# A minibinder against a Polymorphobacter histidine phosphatase family protein

The target was a histidine phosphatase family protein from Polymorphobacter, possibly a single domain of it.

Target sequence: MRVRRVVLVRHTEVARAWRGRCYGRSDVGLSRAGTRAARDLVDQWTGPVDAIVHSGSRRAAILAGWLGARLGIAPVIDFDWRERDFGAWEGLSWTAIWRATGPAMDGMLTAPDTFRPGGGETTRNLVDRAARAWVRLPDGDRVVVVAHGGPIAAVRLIQERAAIGEIAAFIPAPGSITDLCRDTRAVVD

The starting binder had 64 residues: MLSEEVKKALEKFAENNKKNGITLENLEKFAEKLQKKFGEKFSPALLAYYFQQDYGSPIEFIKK

Predicted complex (target, then binder):
Amino acid sequence: MRVRRVVLVRHTEVARAWRGRCYGRSDVGLSRAGTRAARDLVDQWTGPVDAIVHSGSRRAAILAGWLGARLGIAPVIDFDWRERDFGAWEGLSWTAIWRATGPAMDGMLTAPDTFRPGGGETTRNLVDRAARAWVRLPDGDRVVVVAHGGPIAAVRLIQERAAIGEIAAFIPAPGSITDLCRDTRAVVD
Amino acid sequence: MLSEEVKKALEKFAENNKKNGITLENLEKFAEKLQKKFGEKFSPALLAYYFQQDYGSPIEFIKK
């Protein structure tokens, strides 16, 4: 069996009006600086690519579409790469959320199997669907995924065999690239 | 809404920990300092997601 690579790209900076706000599944676009960074990343891209997958969210689709156009590869959508569903928290500033919840929001760290931020997804829900998205990746020696902080962190956490409550430690920077080895064995516990 | 002084404190904390990362321990200590200075309670979860969403600063939970 060949060792295959998965290149995970977190979308670049979102629109400035959303800075400090929870945006999850909300279909927020990129800032002007984020748009330039996405173009630069595509223009500077090197190395082989056999397939491109993205989450379907506008902020991921832009970079994936430009990369696909440059390389002659039609991207594939898998919605399980979408950011965590934060439910009713989406659109609120993080400080407004804290004022509404108090210490209960720490459940994101301390109760990862049961706490639903905004009534959305538990951390377990996110990790499980990211694991399914990982298994569904197309064949190829190097597959590119353009996605979000949450699902990328979930895959990294699984690879490191860390506790799911530690997921925030694995969230990569916007516009960053994470290169992982795709093992033929399942990584979901 | 965050005051400008609190926003500056958050940004300075992120910059100071850019290379070494933000641990759960130093987030908790930082939250205590914010409460002491500004009278505002900030949970570690709030701070972790605030910093990681927009800044992507590495947050290193105590690992070993």

The target's site included a helical, largely hydrophobic surface (Trp94, Trp98, Met105, Leu109) bearing the acidic Asp106, a polar region around Arg10 and Arg19, and the stretch from Ala168 to Pro174. All structures were modeled, and every effect on binding is a computed estimate that no experiment has tested. Each variant was built on, and compared with, the incumbent, the best design up to that point.

## Variant 1: D54N, F61K

D54N with F61K was predicted to be deleterious. The binder's Asp54, in helix 3, had only grazed target Arg19, Gly20 and Pro174, while its loop residue Phe61 had rested on Ala168 and Ala169. Lysine may suit those small nonpolar residues poorly, but the variant gave no reliable pose, and the starting design remained the incumbent.

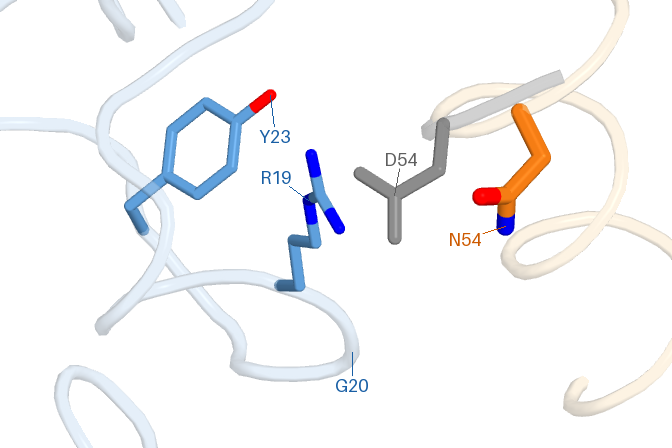
D54N near Arg19, Gly20 and Tyr23, with the old side chain gray, the new one orange and target residues blue. Dashes in these pictures mark polar contacts in a single prediction; the description keeps to bonds found in a majority of the models.

## Variant 2: L46E, Q52N

Computed binding went down with L46E and Q52N. In the binder's helix 3, Leu46 had lain against target Trp94, Trp98 and Met105, and Gln52 had touched Ile171 and hydrogen-bonded through its backbone to Arg10. No dependable complex emerged, plausibly because burying a carboxylate among hydrophobic side chains is costly.

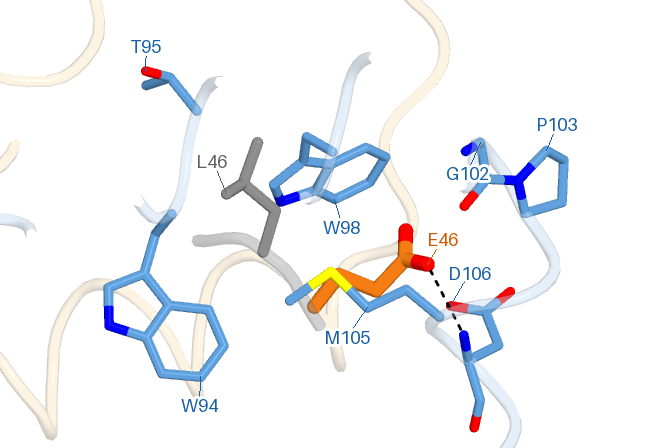
L46E among target Trp94, Trp98 and Met105.

## Variant 3: E40S, G56F, I59V

Together, E40S, G56F and I59V were expected to hurt. Serine could not retain the salt bridge from binder Glu40 to target Arg99, and phenylalanine added bulk where Gly56 had skirted Arg10 and Pro172. The binder's Ile59 had lacked a steady contact. With the pose uncertain, none of these loop mutations could be singled out.

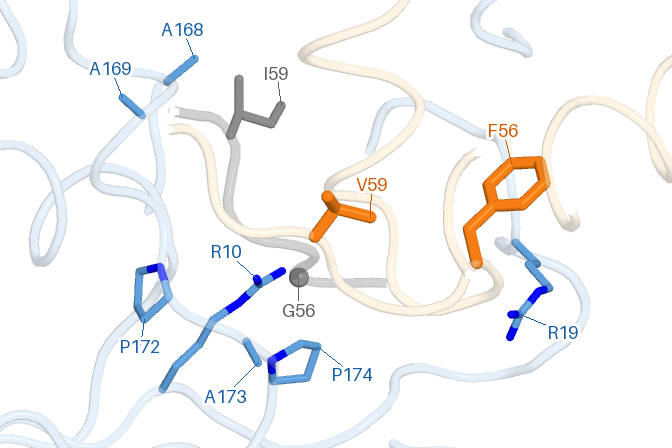
G56F and I59V overlaid on the incumbent's pose, near target Arg10, Ala169 and Pro172.

## Variant 4: F42V, D54N, E60S

The combination of F42V, D54N and E60S was predicted to impair binding. The binder's Phe42 had just brushed target Trp98, Asp54 had been peripheral, and Glu60 had no persistent partner. These sparse contacts did not explain the result, and the variant could not be placed reliably.

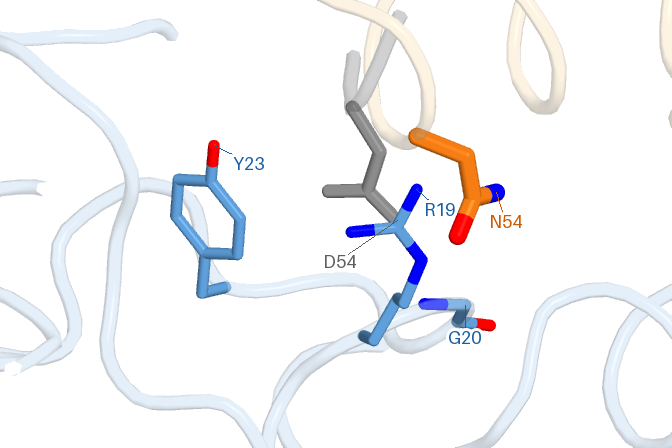
D54N overlaid on the incumbent's pose beside target Arg19, Gly20 and Tyr23.

## Variant 5: S43R, Q53M

S43R and Q53M lowered computed binding. The binder's Ser43, in the loop before helix 3, had hydrogen-bonded to target Asp106. Its Gln53 had packed against Tyr23 and Trp94 and hydrogen-bonded to Trp94 and the Arg21 backbone. Methionine lacks that amide, and arginine may have been too long despite its complementary charge, though no credible pose was available to check.

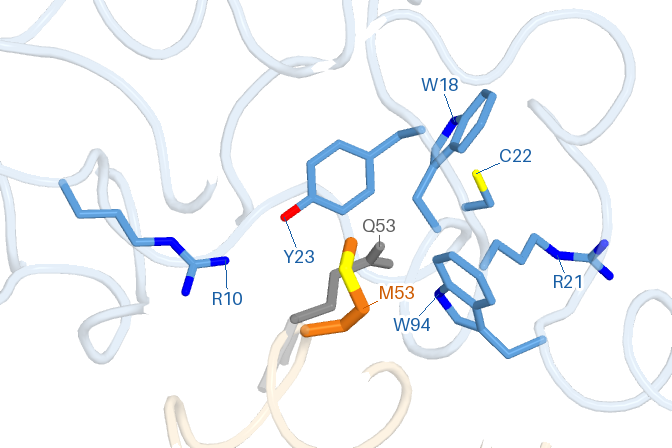
Q53M near target Arg21, Tyr23 and Trp94.

## Variant 6: S43W, G56D

S43W with G56D was predicted to be deleterious. An indole replaced the binder hydroxyl that had engaged target Asp106, and a charged side chain replaced the glycine near Arg10 and Pro172. The pose was unresolved, but repeated setbacks involving these two positions hinted that both had little room.

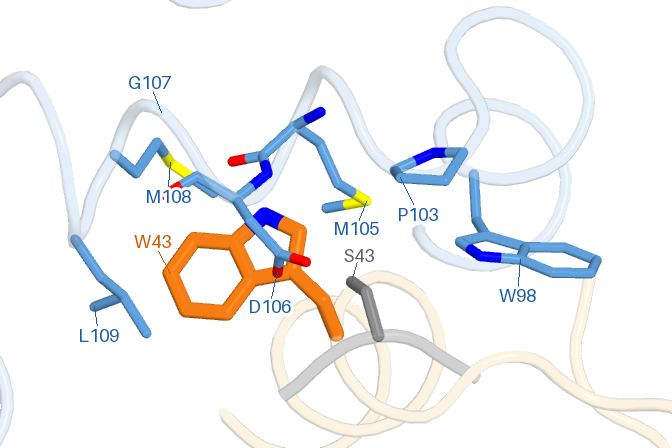
S43W overlaid on the incumbent's pose near target Trp98, Pro103 and Asp106.

## Variant 7: L46F, Q52N

L46F and Q52N were predicted to improve binding, and this variant became the incumbent. The binder's Phe46 kept leucine's contacts with target Trp94, Trp98 and Met105 and also reached Thr95. Its Asn52 preserved the contacts with Arg10 and Ile171, and its Glu60 gained a salt bridge to Arg156.

Variant 2 differed only in having glutamate at position 46, so the predictions clearly preferred phenylalanine there, presumably for its nonpolar packing against the tryptophans.

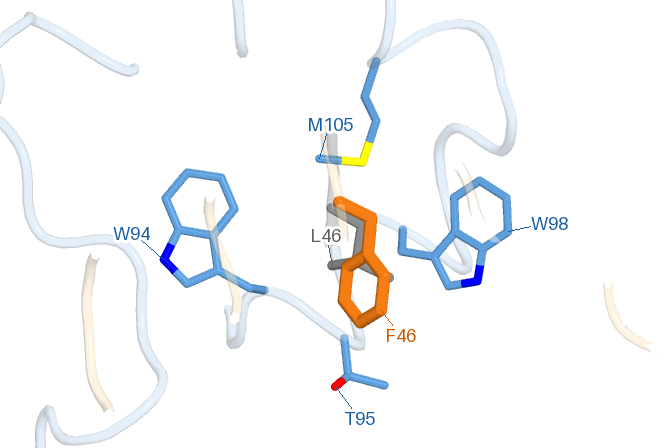
L46F against target Trp94, Thr95, Trp98 and Met105.

## Variant 8: L2I, S43T, A45V

Computed binding went up with L2I, S43T and A45V, and all three were carried forward. The binder's Ile2 met target Thr95 as leucine had. Its Thr43 retained serine's Trp98 contact and hydrogen bond to Asp106 while adding packing against Pro103 and Asp106. Its Val45, in helix 3, still touched Asp106 and Leu109 but lost the Met105 contact and a backbone hydrogen bond to Asp106. Modest added bulk may have tightened the fit, although no mutation was tested alone.

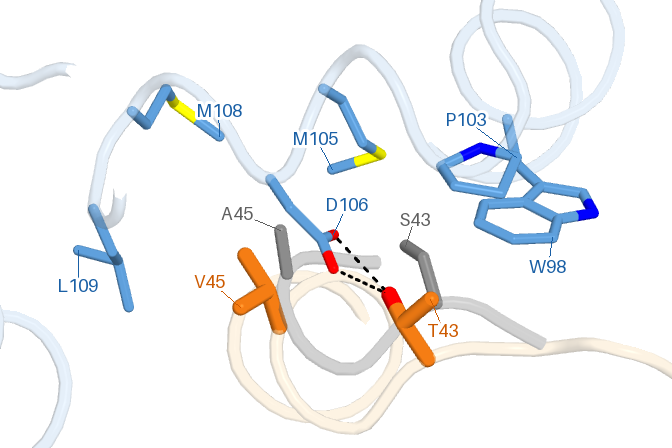
A45V and S43T near target Trp98, Pro103, Asp106 and Leu109.

## Variant 9: F42L, F46M

F42L with F46M was predicted to be strongly deleterious. Both binder phenylalanines had packed against target Trp98, with Phe46 also covering Trp94, Thr95 and Met105. The replacements left no trustworthy pose, suggesting that hydrophobicity without flat rings was insufficient here.

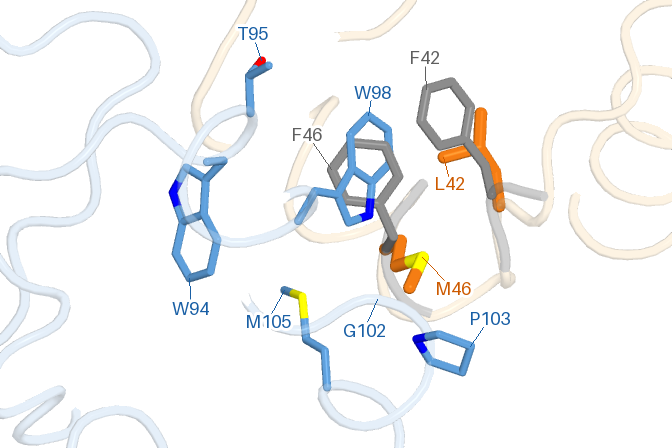
F46M and F42L near target Trp94, Trp98 and Met105.

## Variant 10: K41A, A48E

K41A and A48E were expected to hurt. The binder's loop position 41 stayed at the fringe of target Trp98, while Glu48, in helix 3, pressed on Ala168, which alanine had only skimmed. The closer contact may have been unhelpful because a methyl group offers a carboxylate no polar partner.

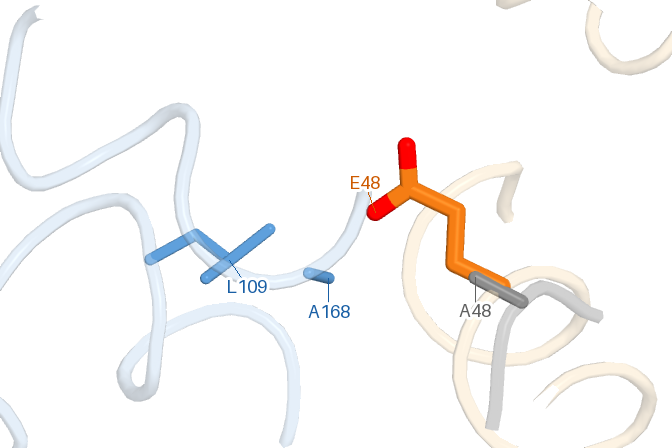
A48E beside target Leu109 and Ala168.

## Variant 11: K41F, Y49K

Computed binding fell sharply with K41F and Y49K. The binder's Lys41 had been marginal, but Tyr49, in helix 3, had nestled against target Trp94, Met108 and Ile171. Exchanging that ring for a charge was the likelier cause, though the complex could not be modeled with confidence.

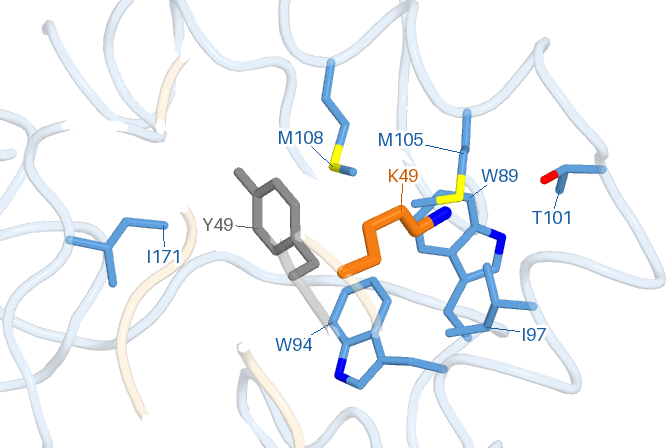
Y49K overlaid on the incumbent's pose among target Trp94, Met108 and Ile171.

## Variant 12: F46I, P58V

F46I with P58V was predicted to impair binding severely, and no reliable pose remained. The binder's loop residue Pro58 had made only glancing contact with target Ala173. Suspicion therefore fell on position 46, where a branched isoleucine might not reproduce the ring's reach across Trp94 and Trp98.

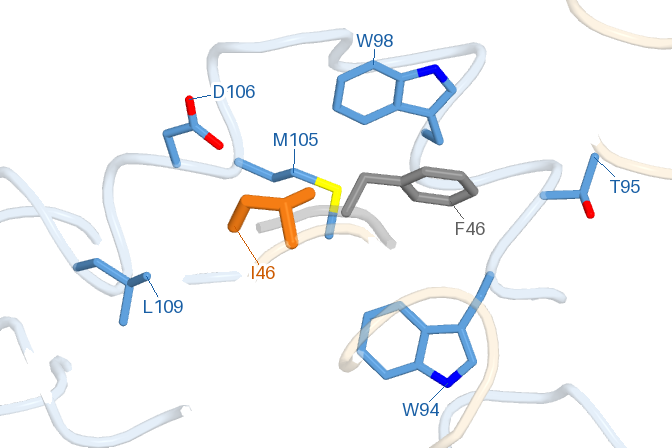
F46I near target Trp94, Trp98 and Met105.

## Variant 13: L24E, A48D

L24E and A48D were expected to hurt greatly. The binder's position 24, in helix 2, had no steady contact before or after, and position 48 remained barely within reach of target Ala168. Yet the pose shifted, and binder Phe61 lost its packing against Ala169. The new charges may have acted indirectly, perhaps by disturbing the binder's own packing.

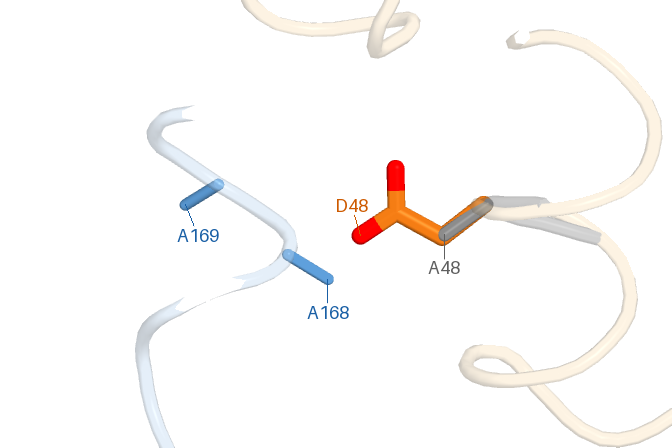
A48D beside target Ala168 and Ala169.

## Variant 14: K41I, F46I

With K41I and F46I, computed binding dropped steeply and the pose became uncertain. The binder's Lys41 had scarcely met target Trp98, whereas Phe46 had been central. This second large decline involving F46I, with a different companion mutation, strengthened the inference that the target's tryptophans favored a ring at position 46.

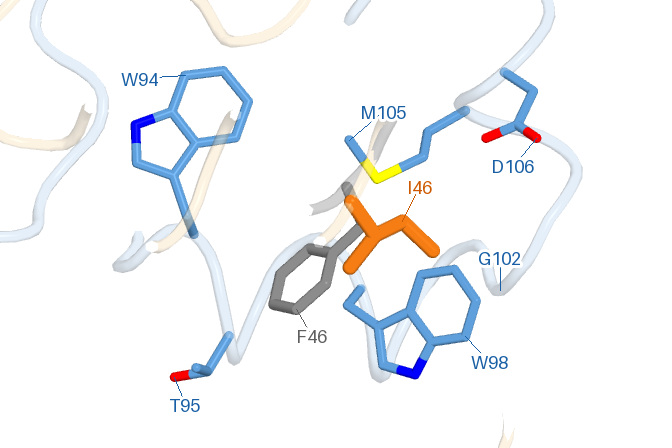
F46I overlaid on the incumbent's pose near target Trp94, Thr95 and Trp98.

## Variant 15: D54N, P58A

D54N with P58A was predicted to be highly beneficial, making this variant the incumbent. The binder's Asn54 formed a backbone hydrogen bond to target Arg19, and Ala58 settled against Ala173; both contacts had previously been faint. Elsewhere, binder Leu24 reached target Ala169, Asn52 hydrogen-bonded to the backbone of Pro172, and Gln53 made a backbone-to-backbone bond with Gly20.

Removing proline's constraint may have let the loop seat more closely. D54N had also appeared in variants 1 and 4, so its contribution could not be separated from its companions and background.

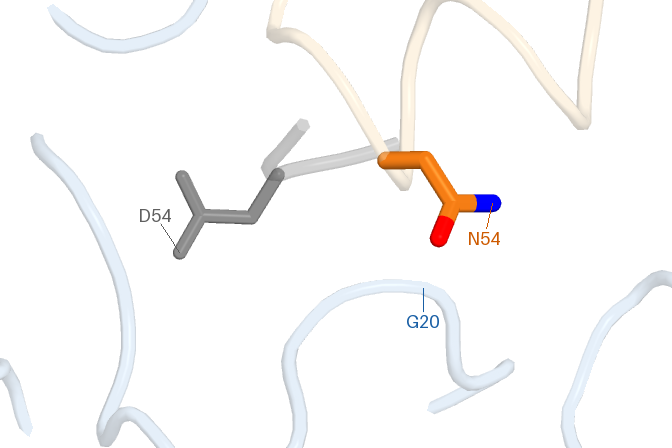
D54N beside target Gly20, with the previous binder overlaid on the new pose.

## Variant 16: F42L, N52Q, A58R

F42L, N52Q and A58R together were predicted to impair binding. The binder's Leu42 still packed against target Trp98. Its Gln52 kept Ile171 but lost the hydrogen bonds to Arg10 and the Pro172 backbone, while Arg58 gave up Ala173 and only brushed Ile171. The shorter side chains apparently fitted this region better.

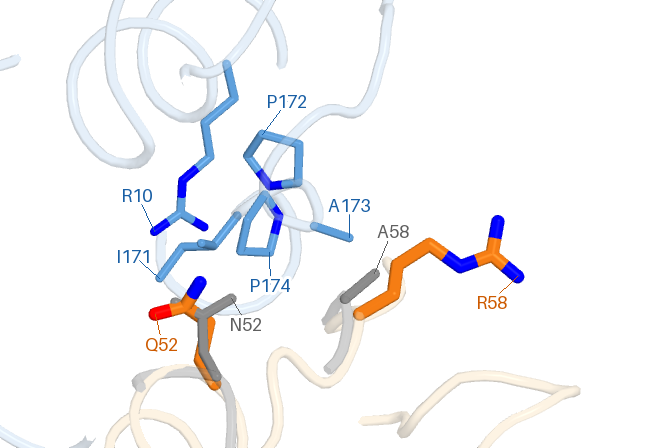
N52Q and A58R near target Arg10, Ile171, Pro172 and Ala173.

## Variant 17: K41L, K63P

K41L with K63P was predicted to be neutral, and the incumbent was retained. The binder's position 41 remained peripheral to target Trp98. Proline at its position 63 lost lysine's hydrogen bond to the Glu160 backbone, suggesting that this bond near the binder's terminus mattered little.

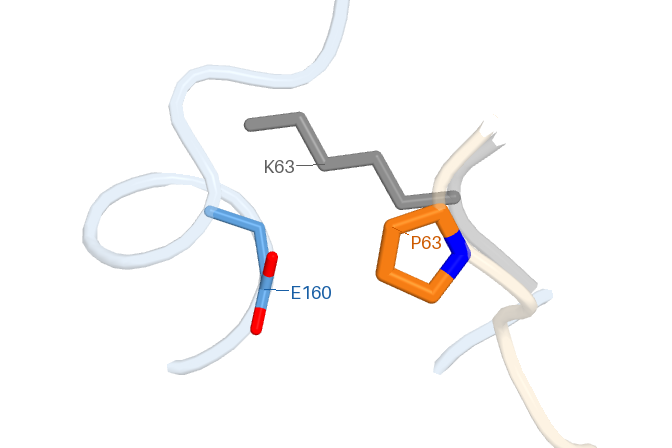
K63P beside target Glu160.

## The final design

The best design was variant 15, carrying L2I, S43T, A45V, L46F, Q52N, D54N and P58A. It was predicted to bind far better than the starting design, with a confidently modeled interface.

Final sequence: MISEEVKKALEKFAENNKKNGITLENLEKFAEKLQKKFGEKFTPVFLAYYFNQNYGSAIEFIKK

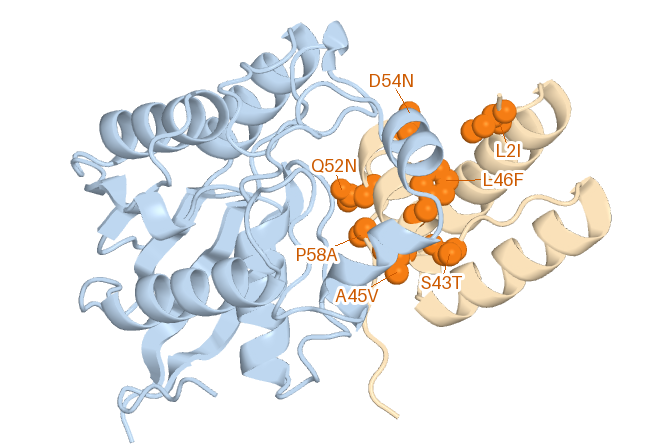
The final complex, with the target pale blue, the binder pale orange and the mutated side chains as orange spheres.

## What the target wanted

The predictions favored aromatic binder residues on the target's hydrophobic surface: Phe46 against Trp94, Trp98 and Met105, and Tyr49 against Trp94, Met108 and Ile171. Nearby, they favored a small hydroxyl-bearing residue at position 43 for Asp106 and a compact nonpolar one at 45 for Leu109.

In the polar region, the preferred design placed amides at binder positions 52 to 54, using side chains and backbone to engage target Arg10, Arg19, Gly20 and Pro172. Its small Ala58 lay against Ala173, while the hydrophobic Ile59 and Phe61 packed around Ala169 and made backbone hydrogen bonds to Ile171 and Ala169, respectively.

The predictions disfavored variants with charges at binder positions 46, 48, 49 or 61, nonaromatic replacements for Phe46, large side chains at 43 or 58, or substitutions for Gly56. Because mutations always came in groups, most of these preferences remained inferences about individual positions.